# Fitting an antibody to an acidic face of a HicB-like antitoxin

A protein surface crowded with aspartate and glutamate is comfortable in water. A binder that covers it has to compensate those carboxylates for the water they lose, while also fitting the nonpolar patches between them. That is the problem posed by this site on a HicB-like antitoxin domain-containing protein from Clostridia.

Target sequence: MNKELNYYLNLTYSFNVRPDLDDGGYIVEFPDIRYCVGTGDTPEEAIGDAMIAKEEWIKAAYENQITIPEPGGSEDYNGRITLRIPKSLHRKIIETAKKEGVSANQFLNYLISTGIGKKDV

Starting antibody Fv: VH: EVQLVQSGAEVKKPGSSVKVSCKASGGTFRSYVISWVRQAPGQGLEWMGGIDLEEGETNYAQKFQGRVTITADESTSTAYMELSSLRSEDTAVYYCARARSWFSHKISWGQGTLVTVSS VL: NFMLTQPHSVSESPGKTVTISCTRSSGNILTSSVYWYQQRPGSAPTTVIYRYDRRPSGVPDRFSGSIDSSSNSASLTISGLKTEDEADYYCQSTDLVEPGRVFGGGTKLTVL

Co-folded model of the target and the binder:
């Protein structure tokens, strides 16, 4: 559970490299670490930038006791899901999220987390 | 190359609201974070907040919490920043800035929008 | 949460070296990346240093960044000063956990 910082820094995370058709150069993303993005004029530069971003994020998350996702197990789980829900439920989610001052996605994450916690029993 | 085009300059009275637009051209609009940064005359840069377009997640600087609302419309590739209860100290140039993540160094800036608050 | 303090102004002669400091008021400067921006009058800022000491493509190598963790500060160093370097310079740090950008107060560089 709470492992040392060096454990996380030594994990090998998969990454994707793709051309940046908007801004030129290349983009590198880690499927397991949502906010870590690298950019560069060449694939090599973009990968180097991404590795720095990953290291910095891991250090910050560790210091702030934020859960650091581990590689391999999340290759099948990118944190995205497509739902088909009744229109009335969709409206209620949107309206409630606005009332609470959060995004619909943030509100859904709260509901899902709460629901999963209740079912552990 | 991506272009960020902001709405034109505005003159507002104290107590009113302003809504500045930032239209992005090129690429997938949802793949970005749009931030708003302002600069009062003779003053430094001040981050106001931003929106993660993929997730719809917003983050606001504490100073502006409750007065600023940042939204986006994917169908028009446009982000908006609305600042309410305007005061004379809100007179500033307002910039939008686009990046791949909250932490990316590769930033595209809009041209800035001057908002003047005077009675 | 924290403030970044910069000198209000610095000046130096062409060909010389100037260093602009950026001191973080609370929390460790190493926890979050430090960026440096150059801004000329009437223009949007441009990045000259990212992630403490990296240069974007097109930025001259006479611009460099460094960290002094003992003073909880970062620095922008411009060597071989040119008149075109006369601008306002801002440091900026990011809370990597809760997205937010904090700018320093800015430093007006005059090249005499």
């Amino acid at each position: 559970m709470n492992k040392e910082l060096n454990y996380y820094l030594n994990l090998t995370y998969s990454f994707n490299v793709r051309p940046d058709l908007d801004d030129g150069g290349y983009i590198v993303e880690f499927p397991d670490i949502r906010y870590c993005v690298g950019t560069g004029d060449t694939p090599e530069e973009a990968i180097g930038d991404a590795m720095i971003a990953k290291e910095e994020w891991i250090k910050a998350a560790y210091e702030n006791q934020i859960t650091i996702p581990e590689p391999g197990g999340s290759e099948d789980y990118n944190g995205r899901i497509t739902l088909r829900i009744p229109k009335s439920l969709h409206r209620k989610i949107i309206e409630t999220a606005k009332k609470e001052g959060v995004s619909a996605n943030q509100f859904l994450n709260y509901l899902i987390s709460t629901g999963i916690g209740k079912k552990d029993v | 190359e991506v272009q960020l085009v902001q709405s034109g300059a505005e003159v507002k009275k104290p107590g009113s609201s302003v809504k500045v637009s930032c239209k992005a051209s090129g690429g997938t609009f949802r793949s970005y974070v749009i931030s708003w940064v302002r600069q009062a005359p003779g003053q430094g840069l001040e981050w106001m907040g931003g929106i993660d377009l993929e997730e719809g997640e917003t983050n606001y600087a504490q100073k502006f919490q409750g007065r600023v609302t940042i939204t986006a419309d994917e169908s028009t590739s446009t982000a908006y920043m609305e600042l309410s209860s305007l005061r004379s100290e809100d007179t500033a140039v307002y910039y939008c800035a686009r990046a791949r993540s909250w932490f990316s160094h590769k930033i595209s800036w809009g041209q800035g929008t001057l908002v003047t608050v005077s009675s | 949460n924290f403030m970044l303090t910069q000198p209000h102004s610095v000046s130096e002669s062409p060909g010389k070296t100037v260093t602009i400091s950026c001191t973080r008021s609370s929390g460790n400067i190493l926890t979050s990346s430090v960026y440096w921006y150059q801004q000329r009058p009437g223009s949007a800022p441009t990045t000259v240093i990212y992630r403490y000491d990296r240069r974007p493509s097109g930025v001259p190598d006479r611009f460099s960044g460094s960290i002094d963790s003992s003073s909880n500060s970062a620095s922008l160093t411009i060597s071989g000063l040119k008149t075109e370097d006369e601008a306002d310079y801002y440091c900026q740090s990011t809370d990597l956990v809760e997205p937010g950008r904090v700018f320093g107060g800015g430093t007006k560089l005059t090249v005499l």

Every structure and every effect on binding described here is predicted by computation, not measured. Antibody residues carry H: or L: for the heavy or light chain and are numbered sequentially along each, while target residues have no prefix. Each candidate is built on, and compared with, the best design so far, called the reference.

## 1. L:L96Y

The modelled interface holds level. In CDR-L3, leucine rests against E56 and A60 on a target helix, while tyrosine lies against W57 and A60. The ring trades one neighbour for another and is not kept.

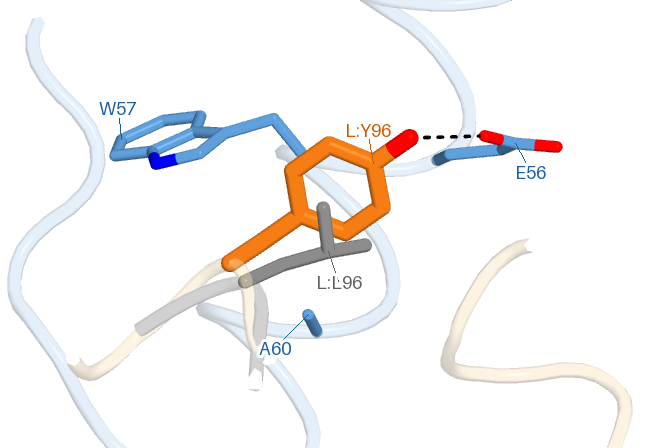
L:L96Y beside E56, W57 and A60, with the old side chain gray, the new one orange and target residues blue. Dashes in these pictures mark polar contacts in a single prediction; the text goes by what most predictions agree on, which may be fewer bonds.

## 2. H:Y32R/H:R98N/L:T31N

These swaps make the modelled interface deteriorate sharply. In the reference, H:Y32 hydrogen-bonds to D22, H:R98 forms a salt bridge with D23, and L:T31 grazes A60 and E63. The candidate cannot be placed reliably on the target. A weakened hold on the acidic loop is a plausible cause, but no swap is tested alone.

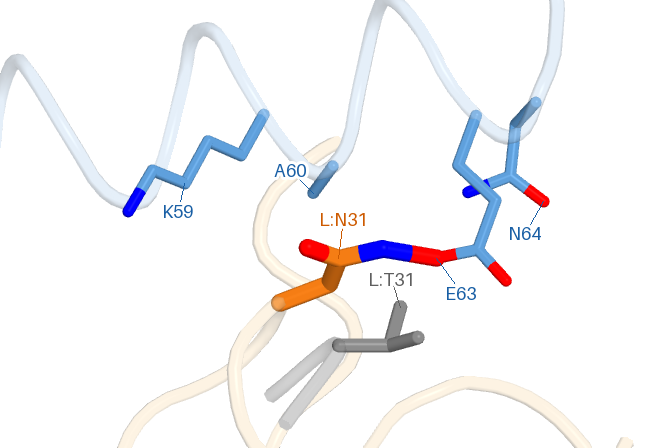
L:T31N with target K59, A60, E63 and N64.

## 3. H:E57R/L:N28Q/L:S33D

The modelled interface is essentially unchanged. H:57 in CDR-H2 hydrogen-bonds to Y35 with either charge, and L:28 has no lasting contact in either form. L:S33D replaces a hydrogen bond to E56 with a negative charge near it. That looks unfavorable, so the cost may be small or offset. The reference stands.

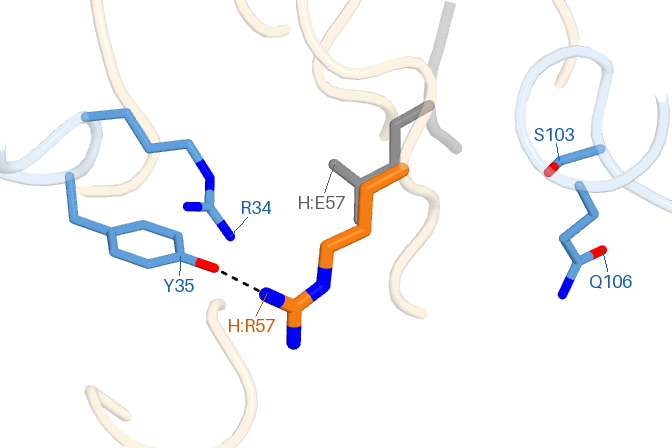
H:E57R with target R34, Y35, S103 and Q106.

## 4. H:E55Q

With this swap, the modelled interface improves. The CDR-H2 glutamate lies against R34 and forms a salt bridge with it, whereas glutamine keeps the packing without the charge pairing. These contacts do not explain the gain. H:E55Q joins the reference.

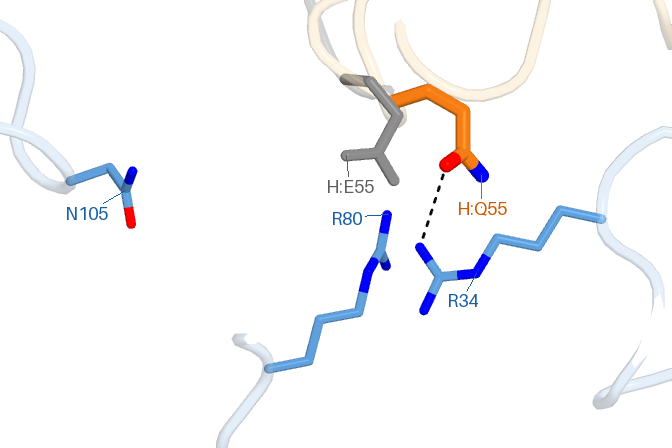
H:E55Q with target R34, R80 and N105.

## 5. L:P99R

The modelled interface improves again. Both proline and arginine at this CDR-L3 position touch Y35, and no salt bridge appears. Arginine's long chain and flat, charged tip may suit the aromatic ring better, or its charge may suit the acidic surroundings. The swap is carried forward.

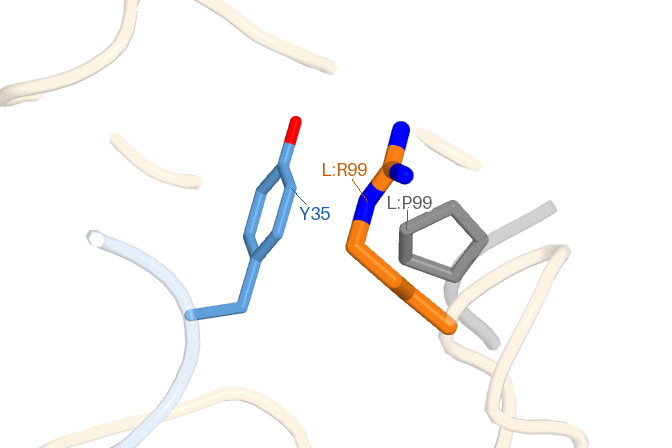
L:P99R beside target Y35.

## 6. L:S32H

Here the modelled interface deteriorates. The CDR-L1 serine skims E56, while histidine brushes A60, E63 and N64 farther along the helix. Some contacts appear, including a hydrogen bond from L:T31 to E63. However, backbone hydrogen bonds linking L:S33 to E56 and L:R51 to D49 vanish, suggesting that the larger ring shifts the light chain's fit.

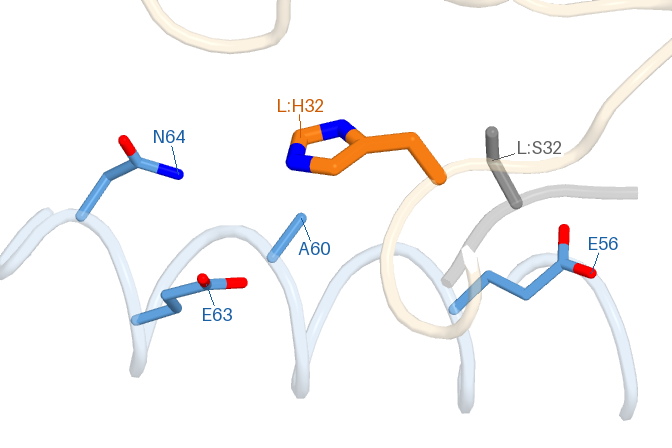
L:S32H with target E56, A60, E63 and N64.

## 7. H:Q55S/H:W102F/H:H105K

The modelled interface deteriorates severely. Beforehand, H:Q55 sits against R34 and Y35, H:W102 lightly touches Y35, and H:H105 leans on T39. No dependable bound arrangement emerges afterwards. Shrinking two side chains around Y35 may contribute, but this cannot be separated from the effect of the new lysine.

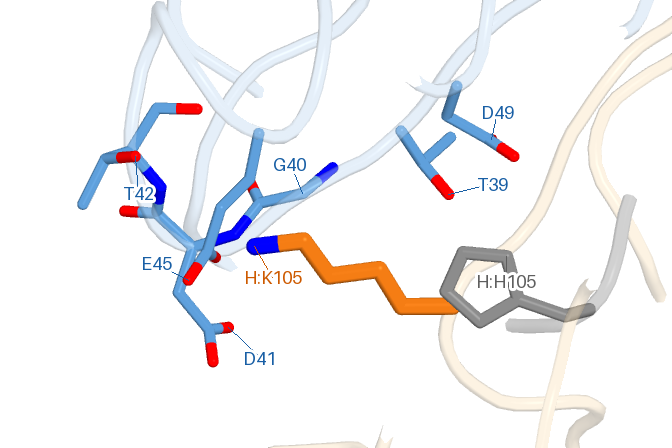
H:H105K, with the variant laid onto the earlier design's pose, near target T39, D41, E45 and D49.

## 8. H:K106R

This swap leaves the modelled interface about as good as before. The CDR-H3 lysine hydrogen-bonds to the backbone of D23 and G24. Arginine keeps those bonds and adds one to G40, packing against T39 and a salt bridge with D41. The extra contacts bring no clear benefit, and lysine stays.

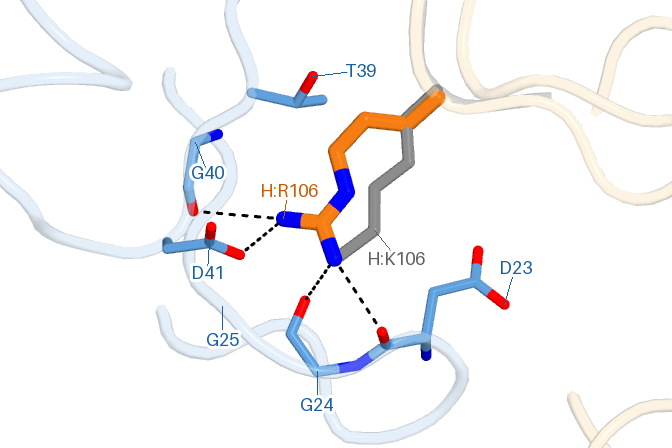
H:K106R with target D23, G24, T39, G40 and D41.

## 9. H:Q55D

The modelled interface neither improves nor deteriorates appreciably. Glutamine's packing against R34 and Y35 gives way to a salt bridge with R34, which H:D52 now also engages. Since aspartate does about as well as glutamine, removing negative charge cannot alone explain candidate 4. Side-chain length may matter too. The reference keeps glutamine.

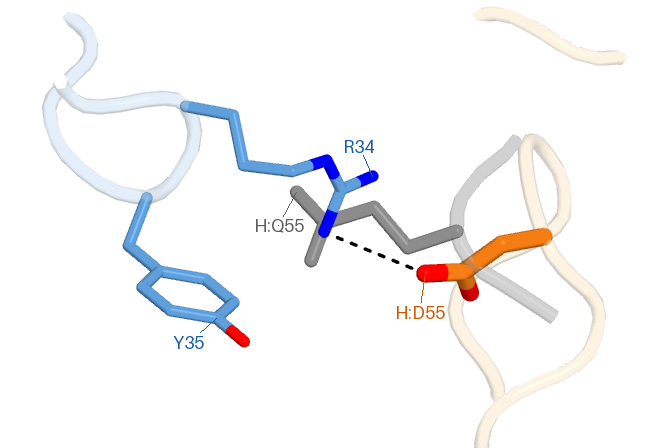
H:Q55D beside target R34 and Y35.

## 10. H:S31D

The modelled interface stays level. Neither serine nor aspartate makes a persistent contact from this CDR-H1 position, which probably explains why an added negative charge is tolerated. It is not adopted.

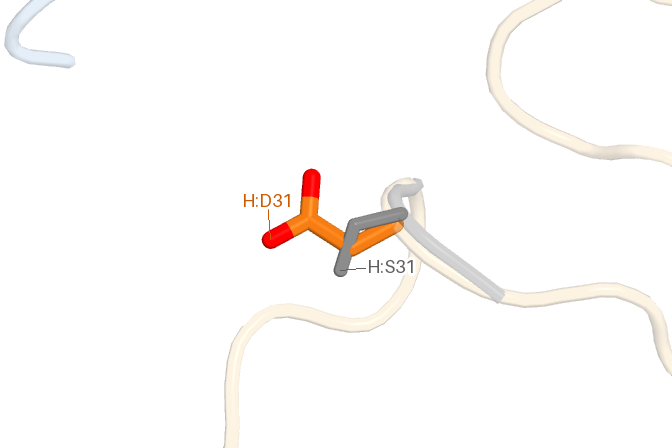
H:S31D, with the old binder laid onto the new pose and no target residue close enough to draw.

## 11. L:V97W

With tryptophan, the modelled interface deteriorates. It meets N64 and I66 just as valine does, so the added bulk finds no new partner. Elsewhere, H:Q55 gains a hydrogen bond to R34, while L:R51 loses one to the D49 backbone. The large ring may disturb how the light chain sits along the helix.

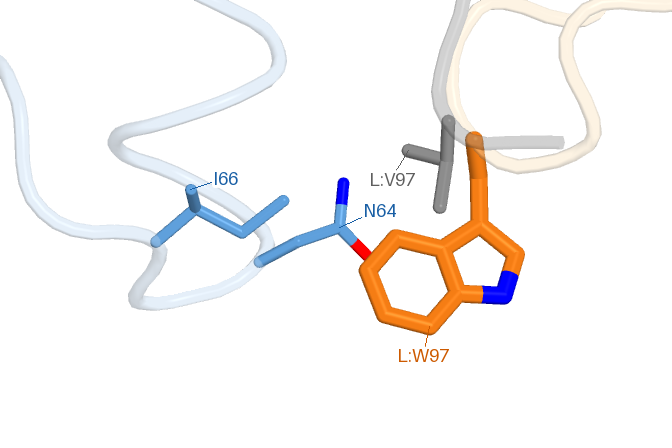
L:V97W near target N64 and I66, with the old binder laid onto the new pose.

## 12. L:S32D/L:R54V/L:R99M

The modelled interface deteriorates under this combination. L:32 moves its faint contact from E56 to A60, L:54 loses its light touch on G48, D49 and I52, and methionine at L:99 still meets Y35. Despite gains elsewhere, the hydrogen bonds lost in candidate 6 disappear again. Each swap makes the binder more negative, plausibly a drawback here, though their separate effects are unknown.

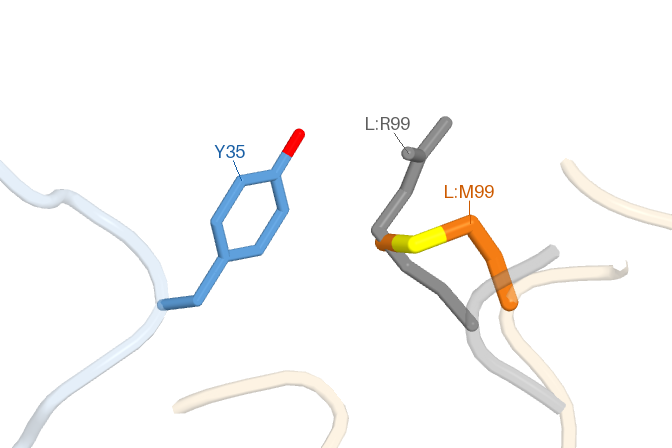
L:R99M near target Y35, with the old binder laid onto the new pose.

## 13. H:R98Q/H:F103L/L:R54D

This time the modelled interface deteriorates steeply. The swaps remove the arginine paired with D23, shrink a side chain that grazes Y35 and W57, and put a carboxylate at a position near D49. Lost attraction and added repulsion are reasonable suspects, but the complex is too uncertain to reveal new contacts.

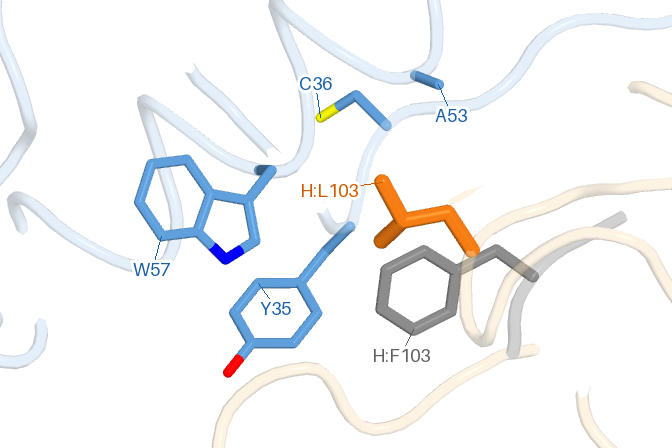
H:F103L, with the variant laid onto the earlier design's pose, near target Y35, C36, A53 and W57.

## 14. H:Y32H/L:L96V/L:V97I

The modelled interface improves, and all three swaps enter the reference. Histidine keeps tyrosine's packing against D22 but hydrogen-bonds to D23 instead. Nearby, H:R100 gains a salt bridge with D23 and the H:T28 backbone bonds to D22, while H:K106 leaves D23 and touches G40.

On the helix, L:V96 adds W57 to leucine's partners E56 and A60, and L:I97 keeps I66 while exchanging N64 for A60. Compact, branched side chains may fit this patch well, although no single swap can take the credit.

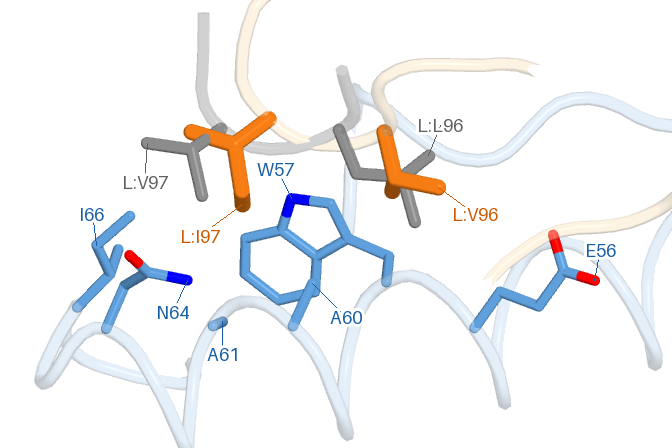
L:L96V and L:V97I with target E56, W57, A60, N64 and I66.

## 15. H:R98F/L:S32Y/L:R55S

The modelled interface deteriorates greatly. Phenylalanine at H:98 loses the D23 salt bridge and finds no stable replacement. Tyrosine at L:32 rests on A60 where serine skimmed E56, and L:V96 loses its own contact with E56. L:55 has no lasting contact before or after. The missing salt bridge is a likely contributor, and the reference stands.

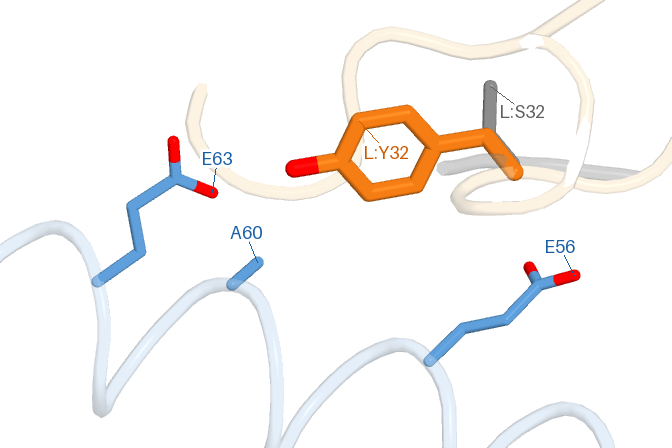
L:S32Y with target E56, A60 and E63.

## The resulting design

Candidate 14 is the best overall, with a confidently modelled interface that is greatly improved over the start. It carries H:Y32H/H:E55Q/L:L96V/L:V97I/L:P99R.

Final sequence: VH: EVQLVQSGAEVKKPGSSVKVSCKASGGTFRSHVISWVRQAPGQGLEWMGGIDLEQGETNYAQKFQGRVTITADESTSTAYMELSSLRSEDTAVYYCARARSWFSHKISWGQGTLVTVSS VL: NFMLTQPHSVSESPGKTVTISCTRSSGNILTSSVYWYQQRPGSAPTTVIYRYDRRPSGVPDRFSGSIDSSSNSASLTISGLKTEDEADYYCQSTDVIERGRVFGGGTKLTVL

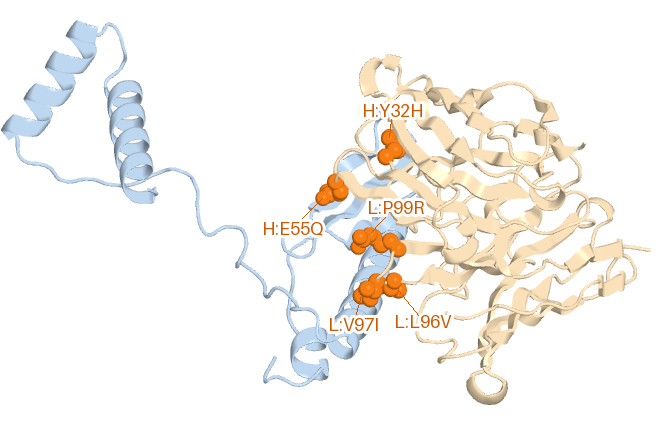
The final complex, with the target pale blue, the binder pale orange and side chains that differ from the start as orange spheres.

## What this target wants

The predictions favor positive side chains placed directly against the target's carboxylates. H:R98 pairs with D23, H:R100 with D20, D22 and D23, H:K106 with D41, and L:R51 with D49 and E56. Polar residues add hydrogen bonds: H:H32 to D23, L:S33 to E56 and L:S57 to D41.

Around W57, A60 and I66, the favored design uses modest hydrophobic residues, valine at L:96 and isoleucine at L:97. Beside R34 and Y35, the models prefer glutamine or aspartate to glutamate at H:55, and arginine to proline at L:99.

The predictions argue against tryptophan at L:97 and against enlarging L:S32, although only histidine is tested alone there. Every candidate that replaces H:R98 fares far worse, and both that replace L:R54 also lose ground. Those swaps always come with others, so the evidence is indirect, but it favors keeping both arginines.